The binder covers a mixed surface on its target, a PemK/MazF family toxin of a type II toxin-antitoxin system from Eubacteriales. Strands bearing aromatic and aliphatic side chains make up part of the site, and loops and helical segments with several charged residues supply the rest. The binder is a helical miniprotein of 67 residues. All structures and binding outcomes described here are computed, and none comes from an experiment.

Target sequence: MGRKNKNGRSRPHVNKYINQKGRLLHKQRTARTEKSAQKEALRQDIPQQETPQQLVQRFEIWFAELGDHYGSSVQSGSRPVLVISNDVANRFSSTLTVIPLTTVQKKLGLPTHIQIAEADCRMINDHAYLRNSVALAEQVTTIGKNALLNKLGSLTSTAKQREVEQAIAVFFNMGTADTITKKEARTW

Starting binder sequence: PPSPPRAFYLSMFLQFMERRREVLRRRGADRRDFDRESLRAALEMLRTVGFEPSPDDQVVMLRLAAQ

Co-folded model of the target and the binder:
């Protein structure tokens, strides 16, 4: 096969990169140029398949750029979010409806705050885990798909998915209350 | 306790920085003005998934972000 055309019968490793590193004066060219080419190759050759336009599904967890919001304490405008819009909408819309996550474990008695444990999620690889988080259903918001940065994983516990759905119903005062929680019922 | 694959987390970091650069380009913002904020957010993203960068990891990440 003739990248080198096989004229020299050479199938060497590229030992030249190492051996020539300290001896070739044209290495004085710009290491900056070489670094730029490496970054370009990473952009071109690898994981464009993680883009939000391919497929975003309900209960996926993404890091997202939410921008500036009143009363938001988001550093750098970025934070993890849980996708709650249905998959028909997710497929055909340029927007998503999401709930922000926080690691602050406060106000856990609120019916709109859902604890999400590490075991409730499947992450994008076997070594990652989501730190224990609280989903804040009362902070539900719409974002553009172009605000999504990295996919982190998915909420896979069906019990927690139902808790999220009930928290949304409570926040919007939708009439499913009596069968969903006895602890959230008024005291008798 | 098993160590997370360093290469995987560096790949996540690079993807975050590239995607946030795309956002900044669409806004017409000067990329240097947002690189420090992007670095901080990328480190928080890694911590969110259970990866605490070592000092050596942070040096590599700072070098990549400085480009």
């Amino acid at each position: 096969m003739g990248r080198k055309n096989k004229n020299g019968r050479s199938r060497p490793h590229v030992n030249k990169y190492i051996n020539q590193k300290g001896r070739l004066l044209h290495k004085q060219r710009t290491a900056r140029t070489e670094k730029s080419a490496q970054k370009e190759a990473l952009r071109q050759d690898i994981p464009q398949q993680e883009t939000p336009q391919q497929l975003v599904q309900r209960f996926e967890i993404w890091f997202a750029e939410l921008g500036d919001h009143y009363g938001s304490s988001v550093q750098s405008g970025s934070r993890p979010v849980l996708v709650i819009s249905n998959d028909v909408a997710n497929r055909f819309s340029s927007t998503l409806t999401v709930i922000p996550l926080t690691t602050v474990q406060k106000k856990l008695g609120l019916p709109t705050h859902i604890q999400i444990a590490e075991a409730d999620c499947r992450m994008i690889n076997d070594h990652a885990y989501l730190r224990n988080s609280v989903a804040l259903a009362e902070q539900v918001t719409t974002i553009g798909k172009n605000a999504l940065l990295n996919k982190l994983g998915s909420l896979t516990s069906t019990a927690k998915q139902r808790e999220v759905e009930q928290a949304i119903a409570v926040f919007f005062n939708m009439g499913t209350a009596d069968t969903i929680t006895k602890k959230e019922a008024r005291t008798w | 306790p098993p160590s997370p694959p360093r290469a995987f987390y560096l790949s996540m970091f690079l993807q975050f920085m590239e995607r946030r650069r795309e956002v900044l380009r669409r806004r017409g913002a000067d990329r240097r003005d947002f690189d420090r904020e992007s670095l901080r957010a990328a480190l928080e993203m890694l911590r969110t998934v259970g990866f605490e960068p070592s000092p050596d990891d942070q040096v590599v990440m700072l070098r990549l972000a400085a480009q």

In the starting model, the binder meets the target through its first two helices. Each variant is made from the working design, the best design up to that point, and is compared with it.

## Variant 1: Ser11 to Gly

Changing binder Ser11 to Gly, in the first helix, improves the modelled interface. The serine has no persistent partner, and the glycine only grazes target Ile46. Elsewhere, binder Phe8 gains contact with target Pro47, and binder Leu64 with target Leu42. Glycine usually costs a helix some stability, but removing the side chain may let this one settle closer to the target. Gly11 enters the working design.

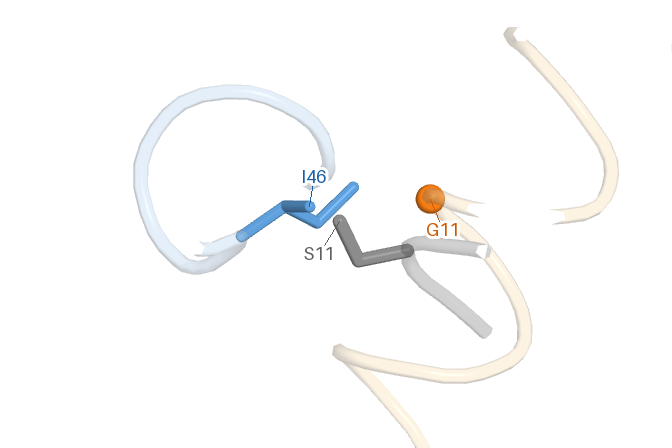
Binder Ser11 to Gly beside target Ile46, with the old side chain in gray, the new residue in orange and the target's residues in blue. Throughout, dashed lines are the polar contacts of just the one model drawn; only those that persist from model to model count as bonds in the text.

## Variant 2: Arg20 to Gln

Predicted affinity falls sharply with the substitution of binder Arg20 to Gln. From the first helix, the arginine forms a salt bridge with target Glu65, hydrogen bonds to target Ser78 and lies against target Leu149. The variant cannot be placed on the target with confidence. Glutamine is shorter and neutral, so it probably cannot replace these interactions. Arg20 is retained.

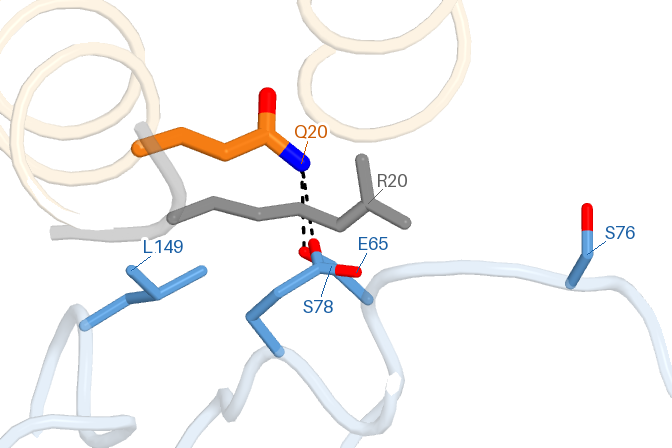
Binder Arg20 to Gln, with target Glu65, Ser76, Ser78 and Leu149.

## Variant 3: Gly11 to Trp

With binder Gly11 changed to Trp, the modelled interface deteriorates. Where glycine scarcely reaches target Ile46, the indole rests against target Arg43, Ile46 and Gln49, but binder Leu64 loses target Leu42. Since glycine outperforms both serine and tryptophan, a close approach may matter more here than added side-chain contact. The working design keeps Gly11.

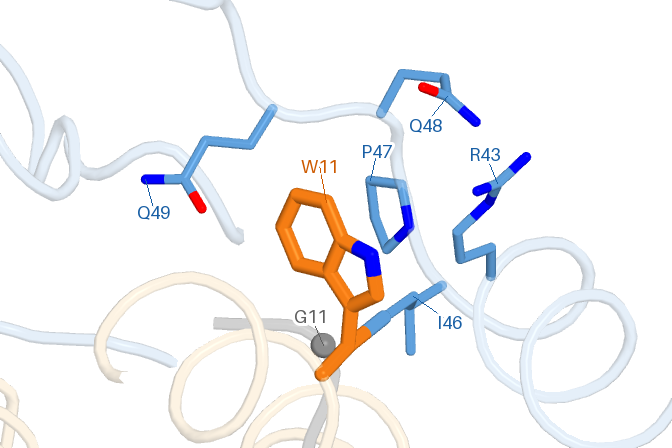
Binder Gly11 to Trp, with target Arg43, Ile46, Pro47, Gln48 and Gln49.

## Variant 4: Arg47 to Asn and Val49 to Tyr

Two substitutions in the binder's second helix, Arg47 to Asn and Val49 to Tyr, together bring a large fall in predicted affinity. Beforehand, Arg47 only brushes target Arg131, whereas Val49 sits against target Leu152 and shares a backbone hydrogen bond with target Tyr129. Afterwards, no reliable binding mode emerges. Tyrosine may be too large for the space that valine occupies, although its effect cannot be separated from that of the asparagine. Neither is carried forward.

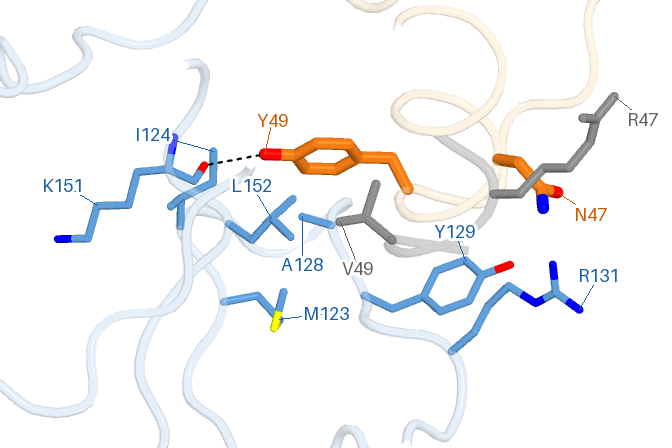
Binder Arg47 to Asn and Val49 to Tyr, among target residues including Met123, Tyr129, Arg131 and Leu152.

## Variant 5: Met45 to Ala and Leu64 to Phe

Combining binder Met45 to Ala with Leu64 to Phe makes predicted affinity fall steeply. In the working design, Met45 in the second helix covers target Phe63 and Leu152, and Leu64 in the third meets target Leu42. The variant's placement is too uncertain for new contacts to be assigned. Alanine could leave the hydrophobic strand residues uncovered, phenylalanine could crowd the target helix, or both. The pair is discarded.

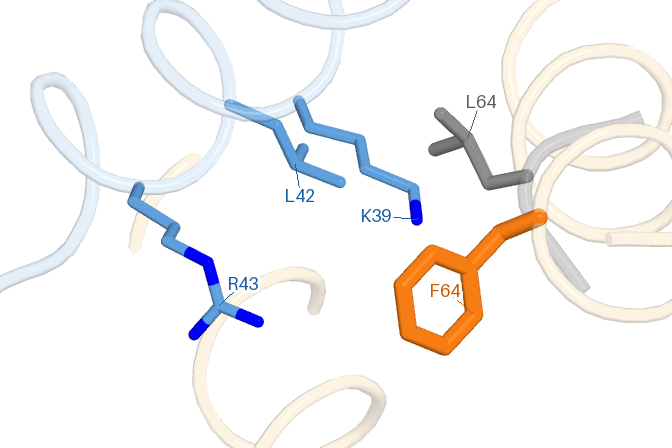
Binder Leu64 to Phe, with target Lys39, Leu42 and Arg43.

## Variant 6: Leu14 to Phe and Gln67 to Glu

When binder Leu14 to Phe is paired with Gln67 to Glu, the modelled interface deteriorates. Leu14, in the first helix, contacts target Lys39, and the phenylalanine extends this to target Leu42 and Ile46. At the binder's C terminus, Gln67 rests on target Lys35, while the glutamate makes only glancing contact with target Lys35 and Lys39, with no salt bridge despite the complementary charge. The contacts do not show which substitution is responsible, and neither is kept.

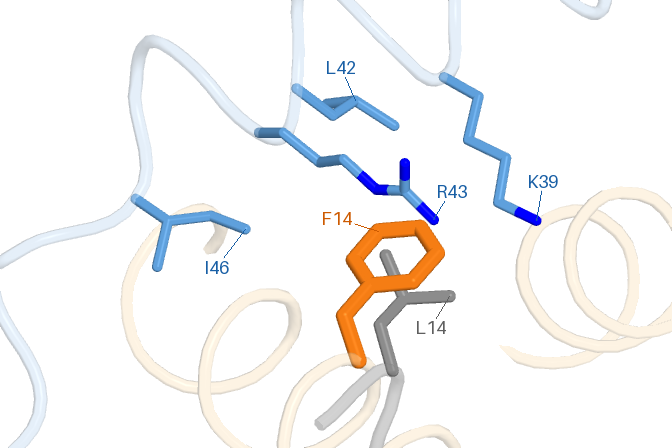
Binder Leu14 to Phe, with target Lys39, Leu42, Arg43 and Ile46.

## Variant 7: Val49 to Ile

The substitution of binder Val49 to Ile raises predicted affinity. Isoleucine preserves the backbone hydrogen bond with target Tyr129 and the contact with target Leu152, and it also reaches target Met123. One extra carbon plausibly fills nonpolar space while keeping valine's branched shape. The first helix adjusts too: binder Met12 and Gln15 gain contact with target Asn150, while binder Phe8 and Arg19 lose target Pro47 and Pro52, respectively. Binder Leu64 also parts from target Leu42. Ile49 joins Gly11 in the working design.

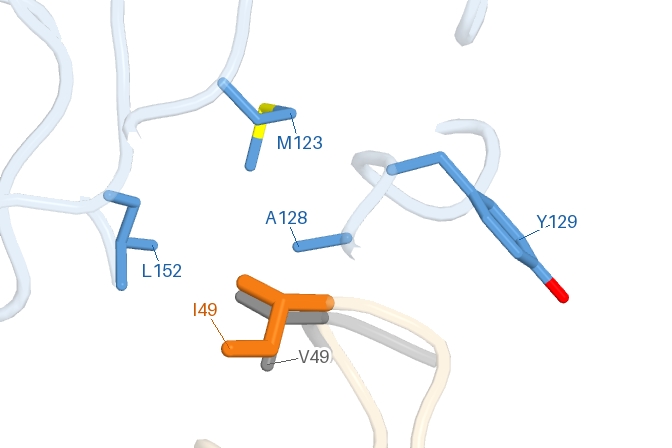
Binder Val49 to Ile, with target Met123, Ala128, Tyr129 and Leu152.

## Variant 8: Glu52 to Asp

Shortening binder Glu52 to Asp leaves predicted affinity essentially unchanged. Neither residue engages the target consistently from this loop position, and the charge is conserved. Binder Arg20 loses its contact with target Leu149 at no evident cost. The working design stays as it is.

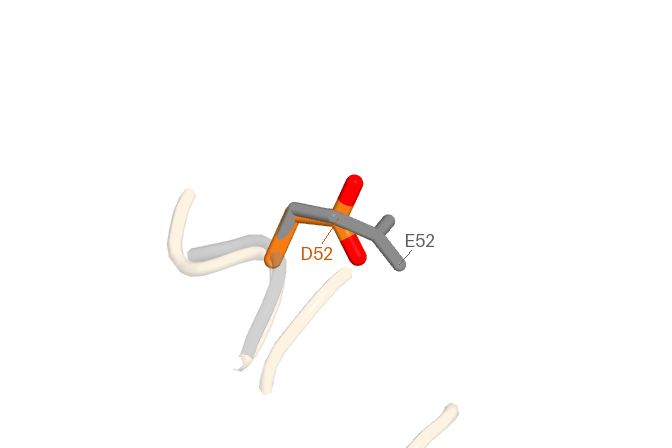
Binder Glu52 to Asp, with the old binder laid onto the new pose and no target residue near enough to draw.

## Variant 9: Glu44 to Asn and Ile49 to Gln

With binder Glu44 to Asn and Ile49 to Gln, both in the second helix, the modelled interface deteriorates markedly. Glu44 lightly touches target Phe63 and Arg131, whereas the asparagine has no lasting contact. The glutamine lies against target Ala128 and Leu152 but lacks isoleucine's contact with target Met123 and its backbone hydrogen bond with target Tyr129.

The binder also shifts. Its Arg19 and Leu64 regain their earlier partners, but its first helix loses contacts with target Asn125, His127 and Asn150. A polar amide in a hydrophobic site is a likely cause, though the change at position 44 may contribute. Both substitutions are dropped.

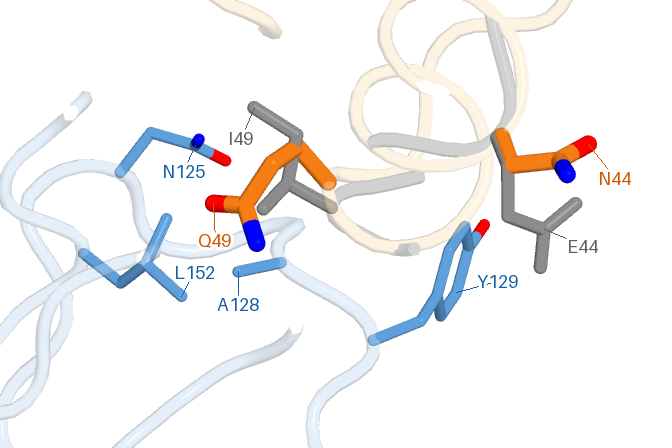
Binder Glu44 to Asn and Ile49 to Gln, with the old binder laid onto the new pose beside target Asn125, Ala128, Tyr129 and Leu152.

## Variant 10: Gly50 to Ile

Changing binder Gly50 to Ile, in the loop after the second helix, causes a steep fall in predicted affinity. The position keeps its backbone hydrogen bond with target Tyr129. However, binder Thr48 loses target Phe63, and binder Met12 and Gln15 no longer rest on target Asn150, although Gln15 picks up target Gln49. Glycine permits backbone angles that are unfavorable for a branched residue, so isoleucine may strain the turn and disturb contacts farther away. Gly50 remains.

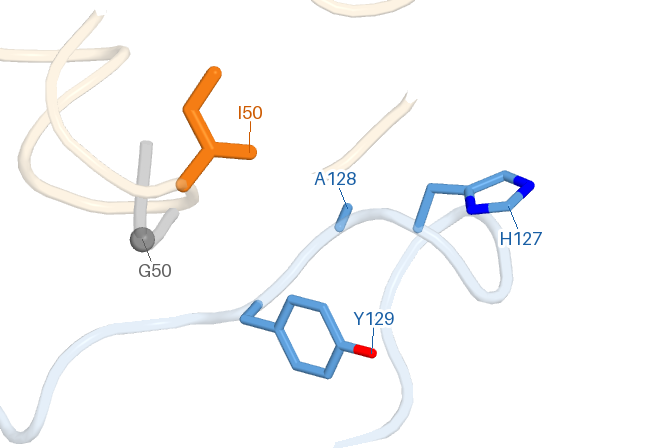
Binder Gly50 to Ile, with the old binder laid onto the new pose beside target His127, Ala128 and Tyr129.

## Variant 11: Pro5 to Ala and Thr48 to Phe

Binder Pro5 to Ala and Thr48 to Phe together improve the modelled interface. Early in the first helix, alanine contacts target His127 just as proline does. In the second helix, threonine's side chain meets only target Phe63, whereas phenylalanine nestles among target Phe63, Pro80, Leu101, Thr103, Leu130, Ser133 and Leu152. The backbone hydrogen bond with target Arg131 persists. Binder Phe51 also gains target His127 and Ala128, while binder Arg20 loses target Leu149.

The aromatic ring appears to fill a largely nonpolar pocket, which would explain the gain, but no variant tests either substitution alone. Both enter the working design.

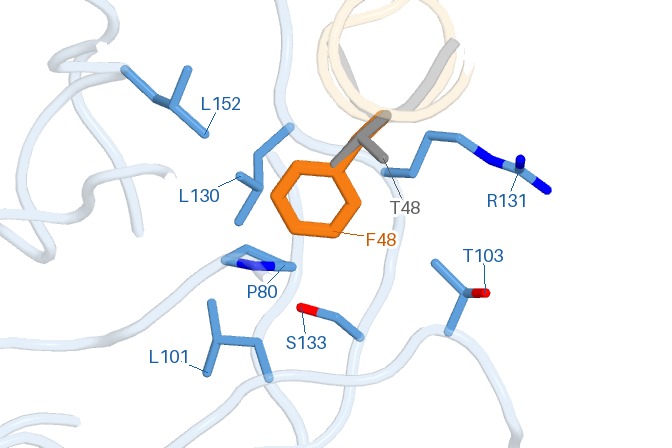
Binder Thr48 to Phe, with the old binder laid onto the new pose among target Pro80, Leu101, Thr103, Leu130, Arg131, Ser133 and Leu152.

## Variant 12: Ala7 to Arg

After the substitution of binder Ala7 to Arg, predicted affinity holds about level. The alanine, in the first helix, already touches target Asp45. Arginine adds a salt bridge to it, and binder Gln15 gains target Ile46. The cost of desolvating and ordering a long charged side chain may offset the attraction. Ala7 is kept.

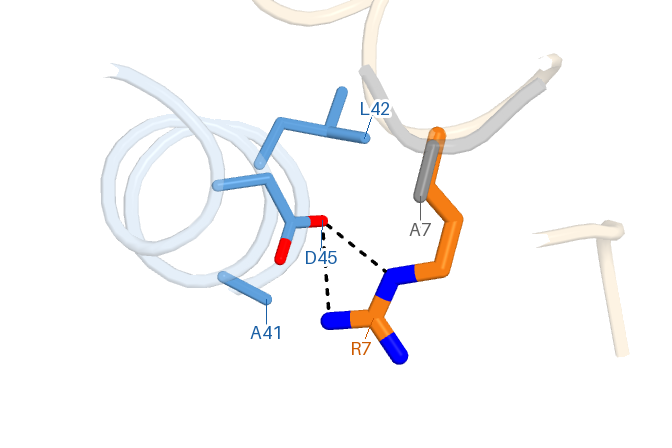
Binder Ala7 to Arg, with target Ala41, Leu42 and Asp45.

## Variant 13: Phe16 to Tyr

Binder Phe16 to Tyr adds a single hydroxyl to the first helix, and predicted affinity falls sharply. Phenylalanine lies against target Phe63, Ser78, Leu149 and Asn150. Tyrosine stays on Phe63 and Leu149 and hydrogen bonds to Ser78, but loses Asn150. Binder Gln15 gains a hydrogen bond to target Asn150, and binder Arg20 recovers target Leu149. These contacts do not readily explain so large a fall; the hydroxyl may displace a closely fitted ring or be costly to bury. Phe16 stays.

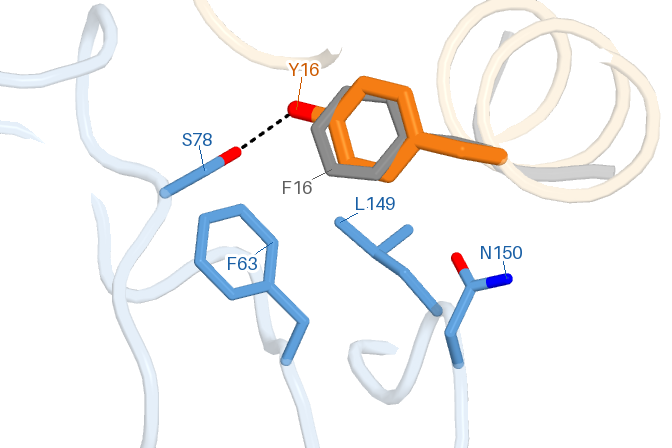
Binder Phe16 to Tyr, with target Phe63, Ser78, Leu149 and Asn150.

## Variant 14: Leu10 to Gln

With binder Leu10 changed to Gln in the first helix, the modelled interface is about as good as before. Leucine leans on target Leu42, which glutamine only skims. Binder Phe8 gains target Ile46 and Ala128, and binder Tyr9 hydrogen bonds to the backbone of target His127, while binder Phe51 loses target His127 and Ala128. Gains and losses seem to balance, and the substitution is not adopted.

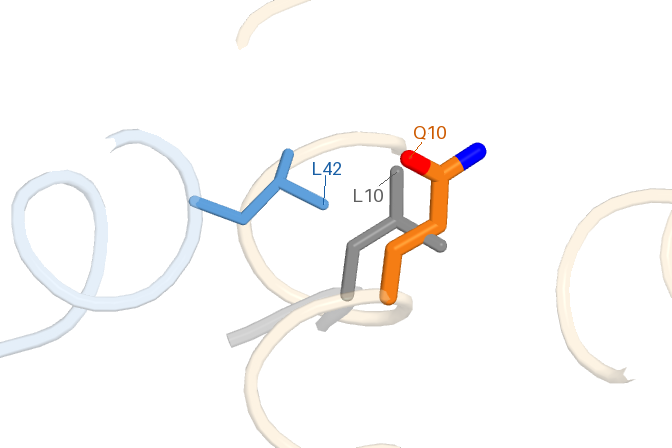
Binder Leu10 to Gln beside target Leu42.

## Variant 15: Glu52 to Asp

Binder Glu52 to Asp, now in a design carrying Ala5 and Phe48, again makes no appreciable difference to predicted affinity. Neither acidic side chain finds a stable partner on the target, so its length probably matters little. Glu52 is retained.

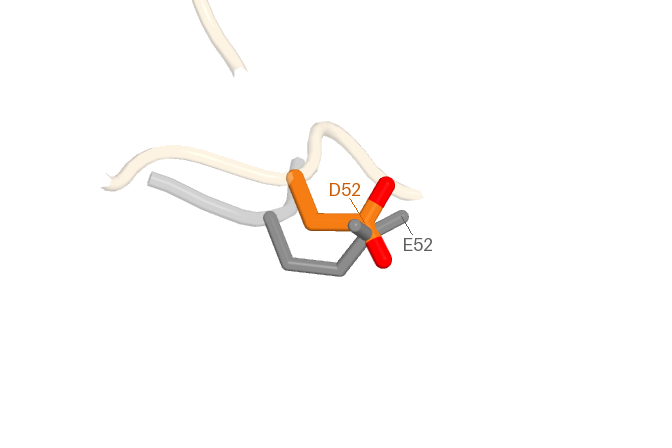
Binder Glu52 to Asp, with no target residue near enough to draw.

## Variant 16: Asp56 to Glu

Lengthening binder Asp56 to Glu, in the third helix, leaves predicted affinity roughly where it is. The charge is preserved, and neither residue makes sustained contact with the target. The working design keeps Asp56.

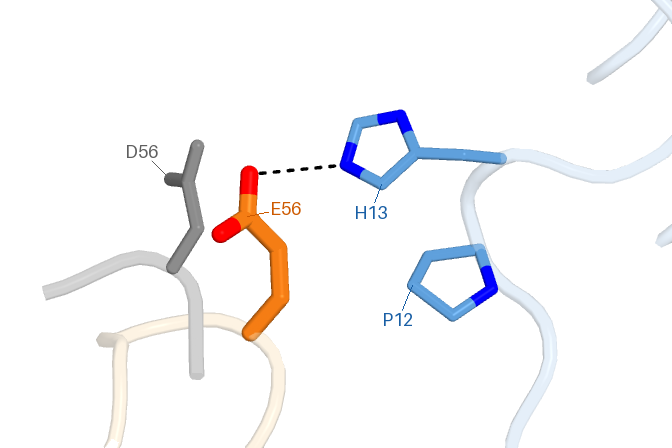
Binder Asp56 to Glu, with target Pro12 and His13.

## The final design and the target's preferences

The best design overall is variant 11, which carries Pro5 to Ala, Ser11 to Gly, Thr48 to Phe and Val49 to Ile. Its predicted affinity is far above that of the starting design, and its interface is modelled with confidence.

Final binder sequence: PPSPARAFYLGMFLQFMERRREVLRRRGADRRDFDRESLRAALEMLRFIGFEPSPDDQVVMLRLAAQ

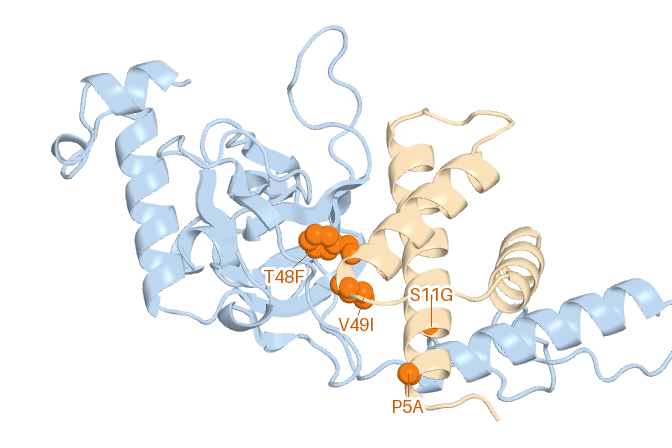
The whole final complex, with the target in pale blue, the binder in pale orange and the side chains that differ from the start as orange spheres.

The predictions favor a binder that covers the hydrophobic strand surface around target Phe63 and Leu152 while making backbone hydrogen bonds to target Tyr129 and Arg131. On the binder's second helix, this means an aromatic ring at position 48, a branched aliphatic side chain at 49 and probably a long nonpolar one at 45, followed by glycine at 50. The evidence for positions 45 and 48 comes only from paired substitutions. On the first helix, the predictions favor glycine at 11, phenylalanine at 16 and arginine at 20, where it can reach target Glu65 and Ser78.

They disfavor bulk at binder positions 11 and 50, a ring hydroxyl at 16 and a shorter, neutral side chain at 20. Tyrosine and glutamine at 49 also appear unsuitable, though each is tested alongside another substitution. The changes tried at positions 7, 10, 52 and 56 make little difference. Added contacts alone do not ensure higher predicted affinity on this target, which seems instead to reward side chains matched in size and polarity to the space they occupy.